The chemical problem on the DUF2188 domain-containing protein from Legionella was one of mixed character. A few greasy side chains lay among charged and polar ones, across strands and the loops beside them, so a binder had to cover the former without leaving the latter stranded away from water. The starting point was a 76-residue helical minibinder.

Target: MRKNKSYHHVLPNSKVGWDIIKDNAIRATRRQIKTQQLATDIARKISKNQGTALMIHGKDGKARVRDHQHERDSQS

Starting binder: SKSEPELLREFLQHLRNGRLVQAYMVRTAAEASSLQAQLTLLDAALADPGISEDIKRQVREIRADIKRAMREEAAQ

Computed backbone of the complex, before any changes:
């Protein structure tokens, strides 16, 4: 069986700010957070609590940083 | 820049393939243009037989929120 890893994403919002959204949802967990750094800090806490990996996107919408410090290795 | 027909095609393709983060990015790009542009995408998703009922349920909730926002905007 394939391992499916869930992510939370920090994405730029087209209007203003930064959104946090989980892979399996089409509605954001948080919207229009003022800065990327603040959104990343919040998303990191959410990912830790839910055991997801974290993907940080740039202003152009492209994935830039993959953060999986809470991802279990082969032991999980 | 992408036209409305291109956004619609991408939106439906992403939803059919379960790429919900990508679908979210398309929808929020349409939101920057207008709430009506978002409704067009959501209505098409509800009519698409290739999109799962779980996703359509989420779409209906978002659609209701947008209609409420449009009613509030018109009342001002």

Nothing here was measured: all structures were computed, and every effect on binding was judged from a prediction of the interface. A script chose the mutations, applying each step to the best design so far, called the template. The first template had no reliably predicted position on the target.

## Step 1: L15V/L20V/T28Y/I62Q

L15V/L20V/T28Y/I62Q was predicted to destabilize the complex. It shortened leucines in binder helices 1 and 2, added an aromatic ring to helix 2 and made a helix 4 position polar. Neither version docked convincingly, so no contacts could explain the result. The template stayed.

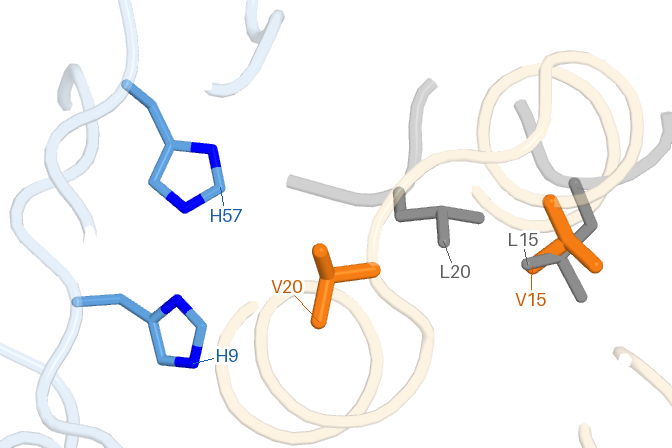
Binder L20V and L15V with target H9 and H57, the old binder laid onto the new pose; old side chains are gray, new ones orange and target residues blue. Each close-up shows one of several predicted models, with close polar atoms joined by dashes; some don't hold up in repeat predictions, and the text doesn't count them.

## Step 2: V21M/E31N/Q58L

The prediction for V21M/E31N/Q58L was a less stable complex. The binder gained a longer side chain and lost a negative charge in helix 2, and gave up a hydrogen-bonding amide in helix 4. Its placement remained uncertain, and the mutations were dropped.

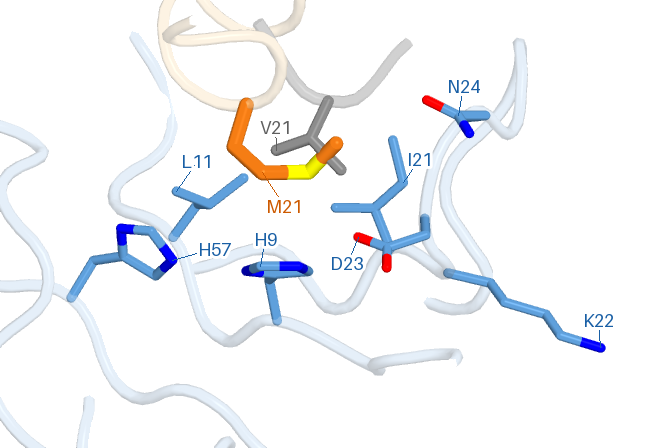
Binder V21M with target H9, L11, I21 and H57.

## Step 3: T28S

T28S was predicted to leave stability about the same. The helix 2 serine, a threonine minus its methyl group, grazed target N13, S14 and D19. The template offered no dependable pose for comparison, and it was retained.

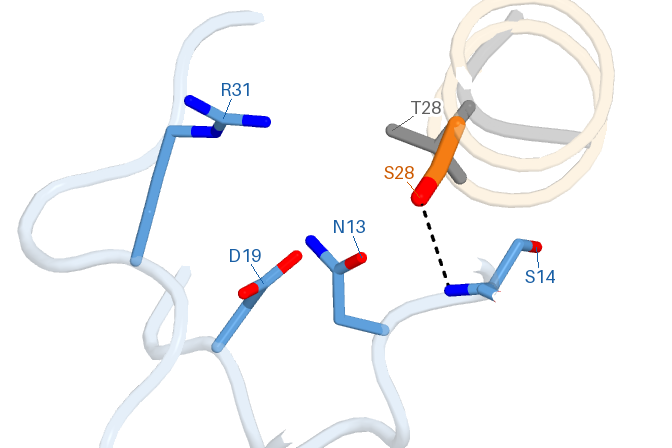
Binder T28S with target N13, S14, D19 and R31.

## Step 4: M25F/R27Q/A29L/I62Y

Together, M25F/R27Q/A29L/I62Y were predicted to destabilize the complex. They added bulk to binder helices 2 and 4 and removed a positive charge. With no trustworthy binding mode on either side, the cause was unclear, and none was kept.

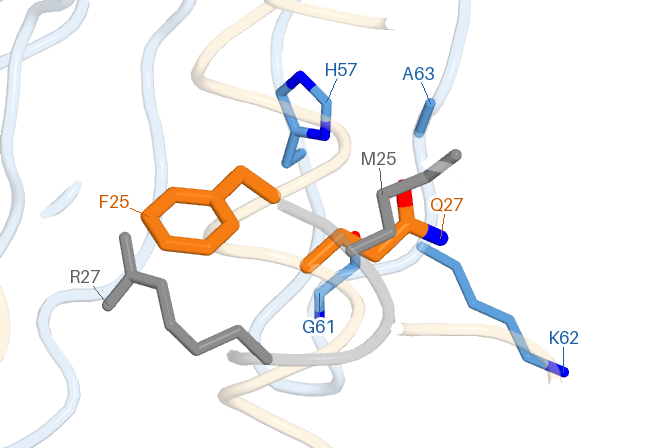
Binder R27Q and M25F with target H57, G61, K62 and A63, the old binder laid onto the new pose.

## Step 5: M25R/R27M

M25R/R27M was predicted to stabilize the complex. This swap within helix 2 came with a defined pose, in which binder R25 rested against target L11 and binder M27 brushed target I26. Methionine is a plausible neighbor for isoleucine, and even arginine can offer a leucine its hydrocarbon stem. The pair became the template.

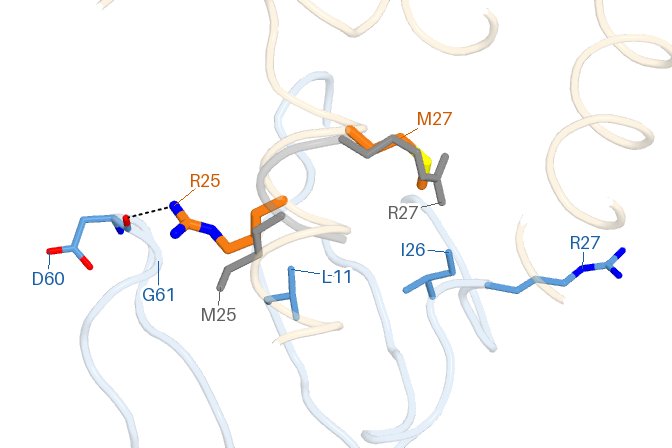
Binder M25R and R27M with target L11, I26, R27, D60 and G61.

## Step 6: R25M

Restoring methionine with R25M was predicted to stabilize the complex further, and it was carried forward. Both side chains lay against target L11, but methionine probably suited that greasy spot better because it brought no charge. Binder E31 gained a salt bridge to target R31 and binder A32 settled against target S14 and K15, while binder T28 lost a backbone hydrogen bond to S14.

The template now differed from the start only by R27M, so that mutation alone accounted for the predicted gain over the start.

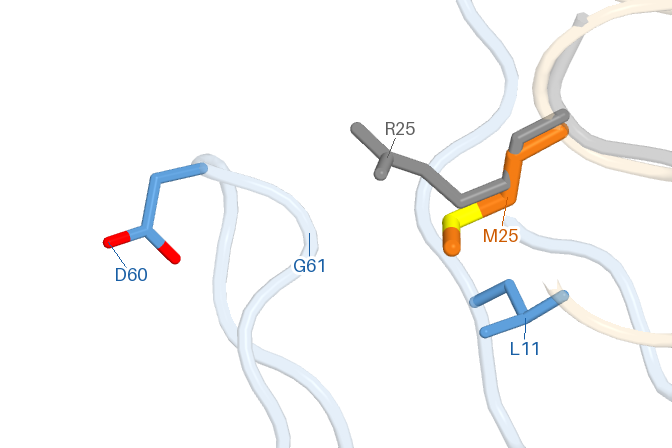
Binder R25M with target L11, D60 and G61.

## Step 7: S33M/E61R

A more stable complex was predicted for S33M/E61R, which became the template. Binder position 33, in helix 2, made no lasting contact either way. In helix 4, binder E61 had formed a salt bridge with target R27, and the new arginine lay against that same residue, putting two positive charges close together. That exchange did not explain the gain. A new contact between binder Y24 and target I26 may have outweighed it.

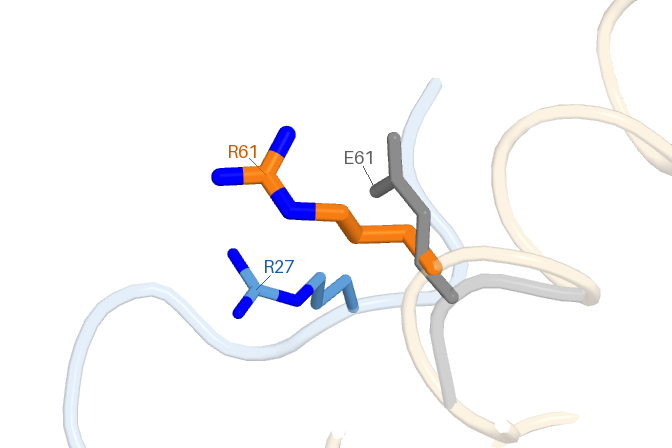
Binder E61R with target R27.

## Step 8: L15A/I62F

L15A/I62F was predicted to destabilize the complex and was discarded. Shortening binder L15 in helix 1 removed its light touch on target I26. Binder F62 met target I26 and R27 as the isoleucine had, but binder Q58 came away from I26 and binder A32 from target S14. Either the missing leucine or the bulkier ring could have loosened the fit.

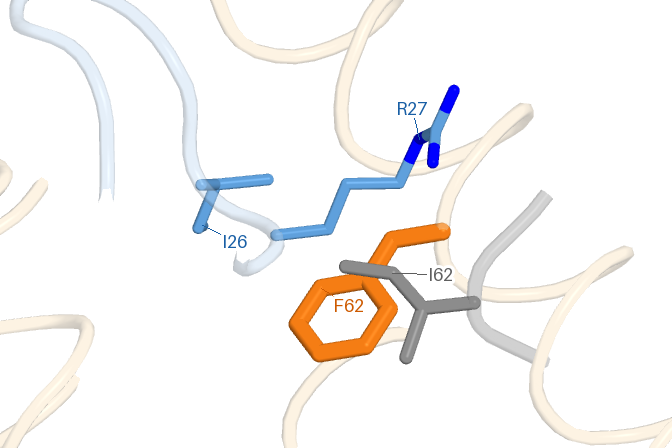
Binder I62F with target I26 and R27.

## Step 9: E31Q

On its own, E31Q was predicted to destabilize the complex. The binder's helix 2 salt bridge to target R31 became a neutral hydrogen bond. Glutamine has nearly the same shape as glutamate, so the negative charge was probably what mattered. The template kept E31.

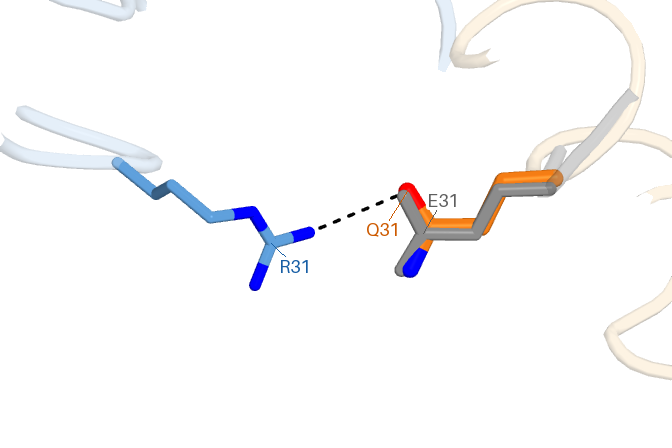
Binder E31Q with target R31.

## Step 10: L20M/Q22E/R61M

L20M/Q22E/R61M was predicted to stabilize the complex. In helix 2, binder L20 had contacted target N24 and A25, whereas the more flexible methionine reached N24 and I26. Binder position 22 stayed clear of the target, and binder M61 kept the contact with target R27 without the like charge.

Binder T28 also gained contact with target N13, and binder E31 with target K15. The hydrogen bond from binder Q58 to the target backbone at N24 gave way to one at R27. Better coverage of I26 or less repulsion could have helped, but neither was tested alone. All three mutations were carried forward.

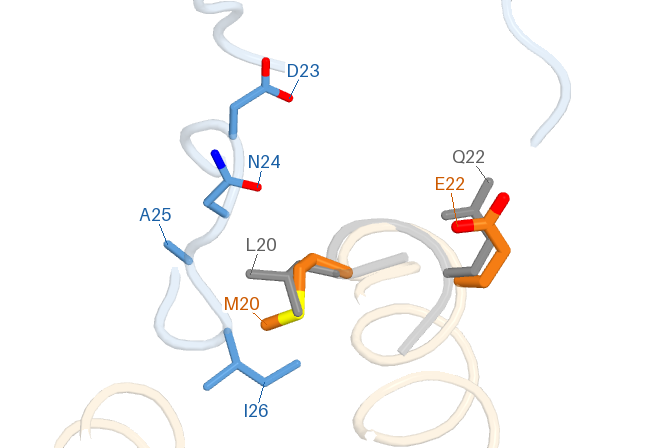
Binder L20M and Q22E with target D23, N24, A25 and I26.

## Step 11: M61R/I66A

With M61R/I66A, predicted stability was essentially unchanged. The like charge returned beside target R27, and the contacts of binder T28 with target N13 and binder E31 with target K15 disappeared. Binder position 66, in helix 4, made no persistent contact as either residue. Those losses seemed to cost little, unless I66A offset them. The template stayed.

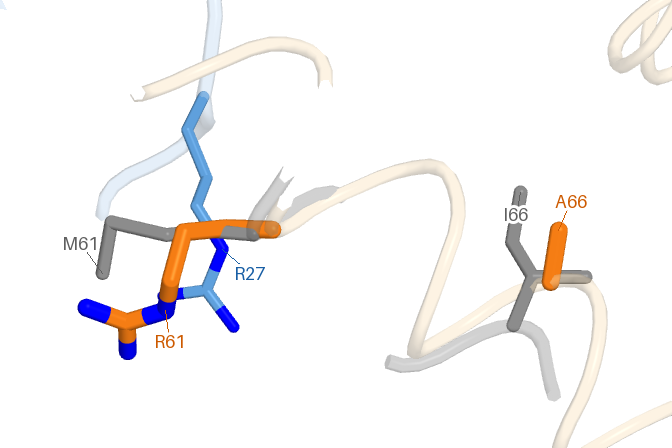
Binder M61R and I66A with target R27.

## Step 12: M61R/I62A

M61R/I62A was predicted to destabilize the complex and was not kept. Binder R61 still leaned on target R27, but A62 only skimmed target I26 and R27, where the isoleucine had fitted snugly. The hydrogen bond from binder Q58 moved from the target's R27 backbone back to N24. Lost packing was a possible cause, though I62A was not tested alone.

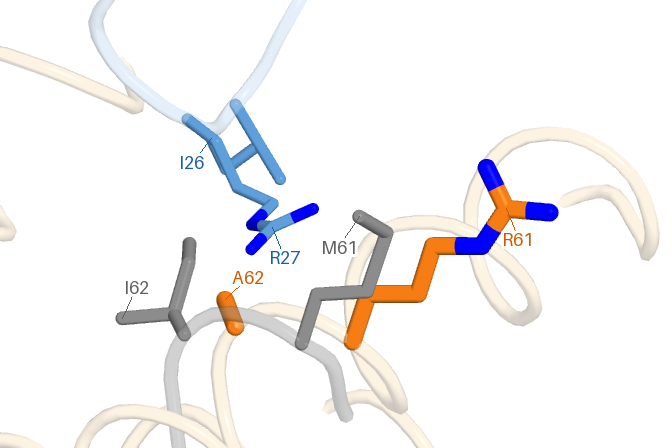
Binder I62A and M61R with target I26 and R27.

## Step 13: Q38H/M61R/I62A/I66A

The combination Q38H/M61R/I62A/I66A was predicted to stabilize the complex and became the template. The contacts did not explain why. Binder R61 sat near the like charge of target R27, A62 only grazed that residue, and the same contacts with target N13 and K15 were lost as in step 11. Binder Q58 again traded the target's R27 backbone for that of N24.

Only Q38H, in helix 3, and I66A distinguished this design from step 12, and neither position held a steady contact with the target. They may have acted indirectly, through the arrangement of the binder's helices. Evidently a large side chain at binder position 62 was not essential.

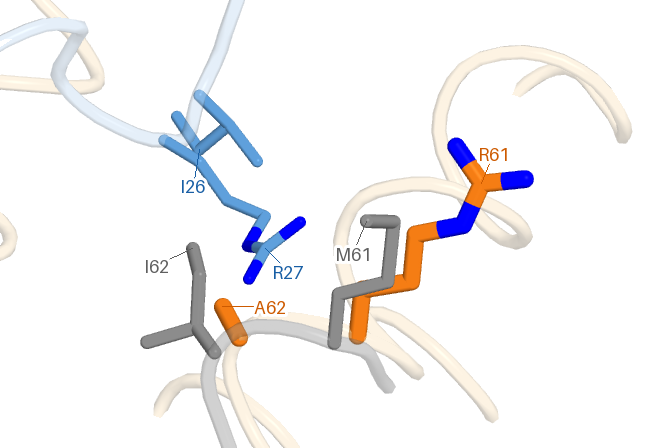
Binder I62A and M61R with target I26 and R27.

## Step 14: Y24H/M27K/A32Y/V59R

Y24H/M27K/A32Y/V59R was predicted to destabilize the complex severely. Binder Y24 had covered target L11, D19, I21, I26 and A28 and hydrogen-bonded to D19, a role that the smaller histidine might fill poorly. Binder M27 and V59, both beside hydrophobic target I26, became positively charged, and a large ring replaced binder A32 next to target S14 and K15. The variant no longer docked reliably, so the blame could not be apportioned. It was dropped.

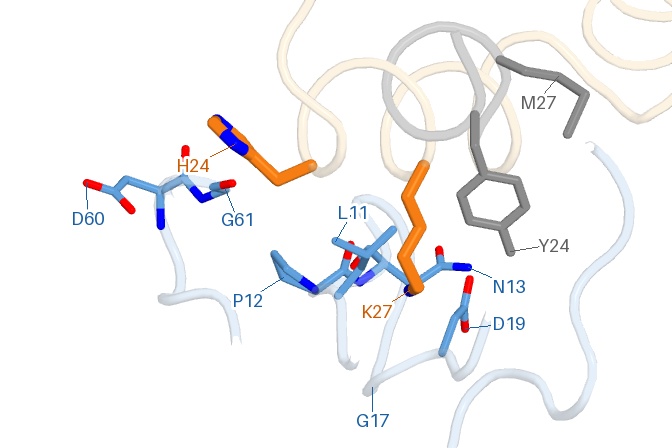
Binder Y24H and M27K with target L11, N13 and D19, the variant laid onto the earlier design's pose.

## Step 15: V59M

The single mutation V59M was predicted to destabilize the complex. In helix 4, the valine had only just reached target I26. Methionine made fuller contact, but binder M20 lost its own hold on I26, suggesting that the two competed for limited room. The template kept V59.

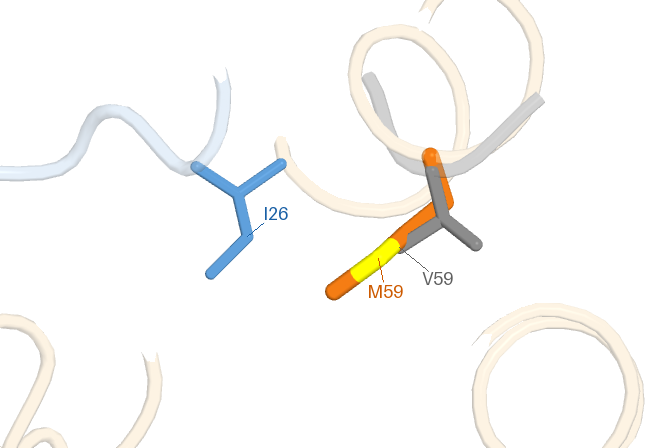
Binder V59M with target I26.

## Step 16: Y24F/M25I

For Y24F/M25I, the prediction was a destabilized complex. Binder F24 touched the same target residues as the tyrosine but had no hydroxyl to hydrogen-bond to target D19. Binder I25 still met target L11. Covering a carboxylate without giving it a partner was a likely cost, although the branched isoleucine may also have suited helix 2 less well. Neither mutation was kept.

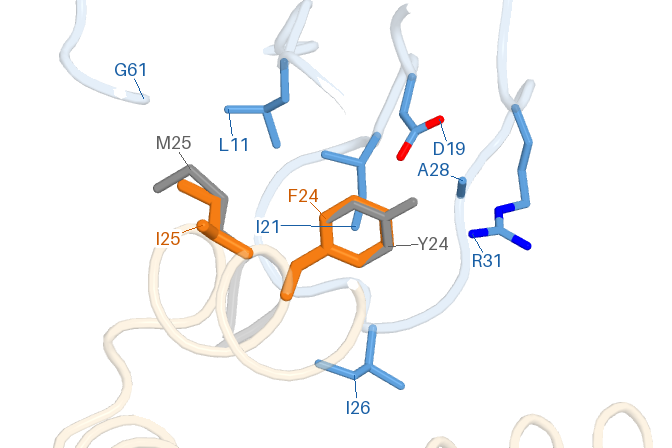
Binder Y24F and M25I with target L11, D19, I21, I26 and A28.

## Step 17: M27F/T28I/A62Y

M27F/T28I/A62Y was predicted to destabilize the complex greatly and was rejected. Several contacts were gained or strengthened: binder I28 pressed against target N13 and made a backbone hydrogen bond to S14, binder Y62 lay against target R27, and binder M25 reached target G61. However, binder F27 lost the methionine's contact with target I26, binder Y24 also left I26, and binder A32 left target K15. The added bulk probably shifted helix 2 away from I26.

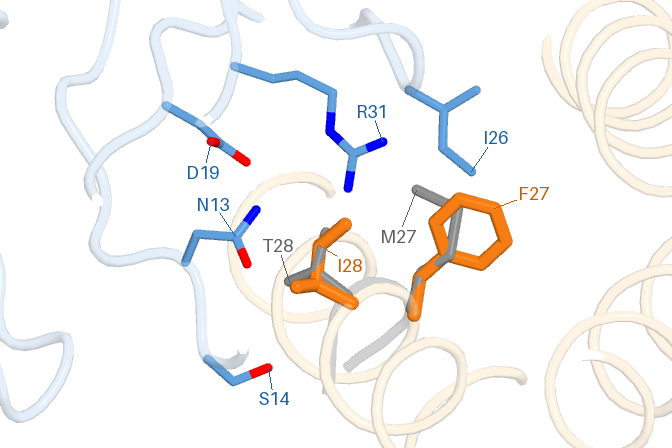
Binder T28I and M27F with target N13, S14, D19, I26 and R31.

## Step 18: F11M/A62V

F11M/A62V was predicted neither to stabilize nor to destabilize the complex appreciably. The binder lost the faint contact of helix 1 F11 with target I26, while V62 made firmer contact with target I26 and R27. The effects may have canceled, or both may have been small. The template stayed.

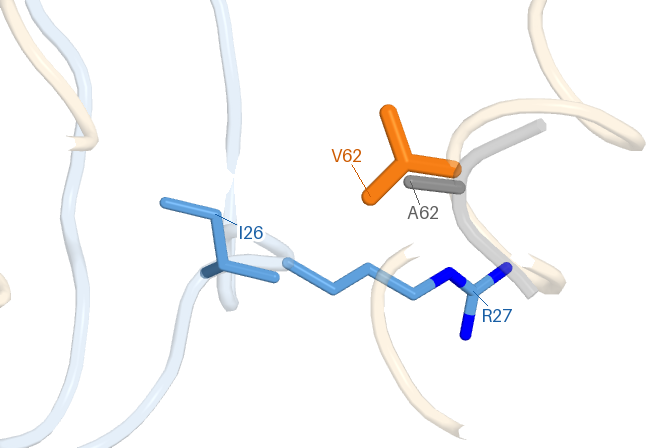
Binder A62V with target I26 and R27.

## The resulting design

The best design was the template from step 13, carrying L20M/Q22E/R27M/S33M/Q38H/E61R/I62A/I66A. It had a confidently modelled interface and was predicted to form a far more stable complex than the start.

Final binder: SKSEPELLREFLQHLRNGRMVEAYMVMTAAEAMSLQAHLTLLDAALADPGISEDIKRQVRRARADAKRAMREEAAQ

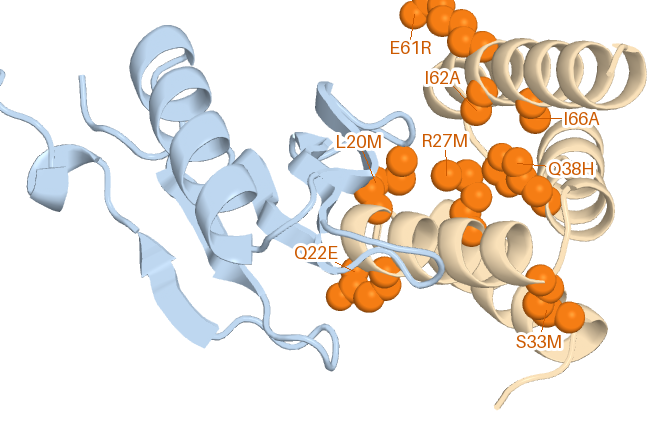
The whole final complex, with the target pale blue, the binder pale orange and the side chains that differ from the start as orange spheres.

## What this target wanted

The predictions favored an interface carried by binder helix 2. At its center was Y24, with its ring over target L11, I21 and I26 and its hydroxyl paired with target D19. Flexible, nonpolar methionines at binder positions 20 and 27 flanked target I26, with R27M the one lasting mutation whose benefit was isolated. Binder V21 met target H9 and L11, and methionine was preferred to arginine at binder position 25, also against L11. Binder position 31 called for a negative charge opposite target R31, and small A32 fitted against target S14 and K15.

Helix 4 added polar contacts. Binder Q58 hydrogen-bonded to the target backbone at N24 and I26, and binder D65 formed a salt bridge with target R27, though neither was tested alone. Binder positions 61 and 62 depended on context, tolerating arginine and alanine respectively.

The predictions argued against neutralizing binder E31 or crowding target I26 from binder position 59. Less certainly, since these mutations came in groups, they disfavored losing the hydroxyl of binder Y24, placing lysine or phenylalanine at binder position 27, and putting an aromatic ring at binder position 62.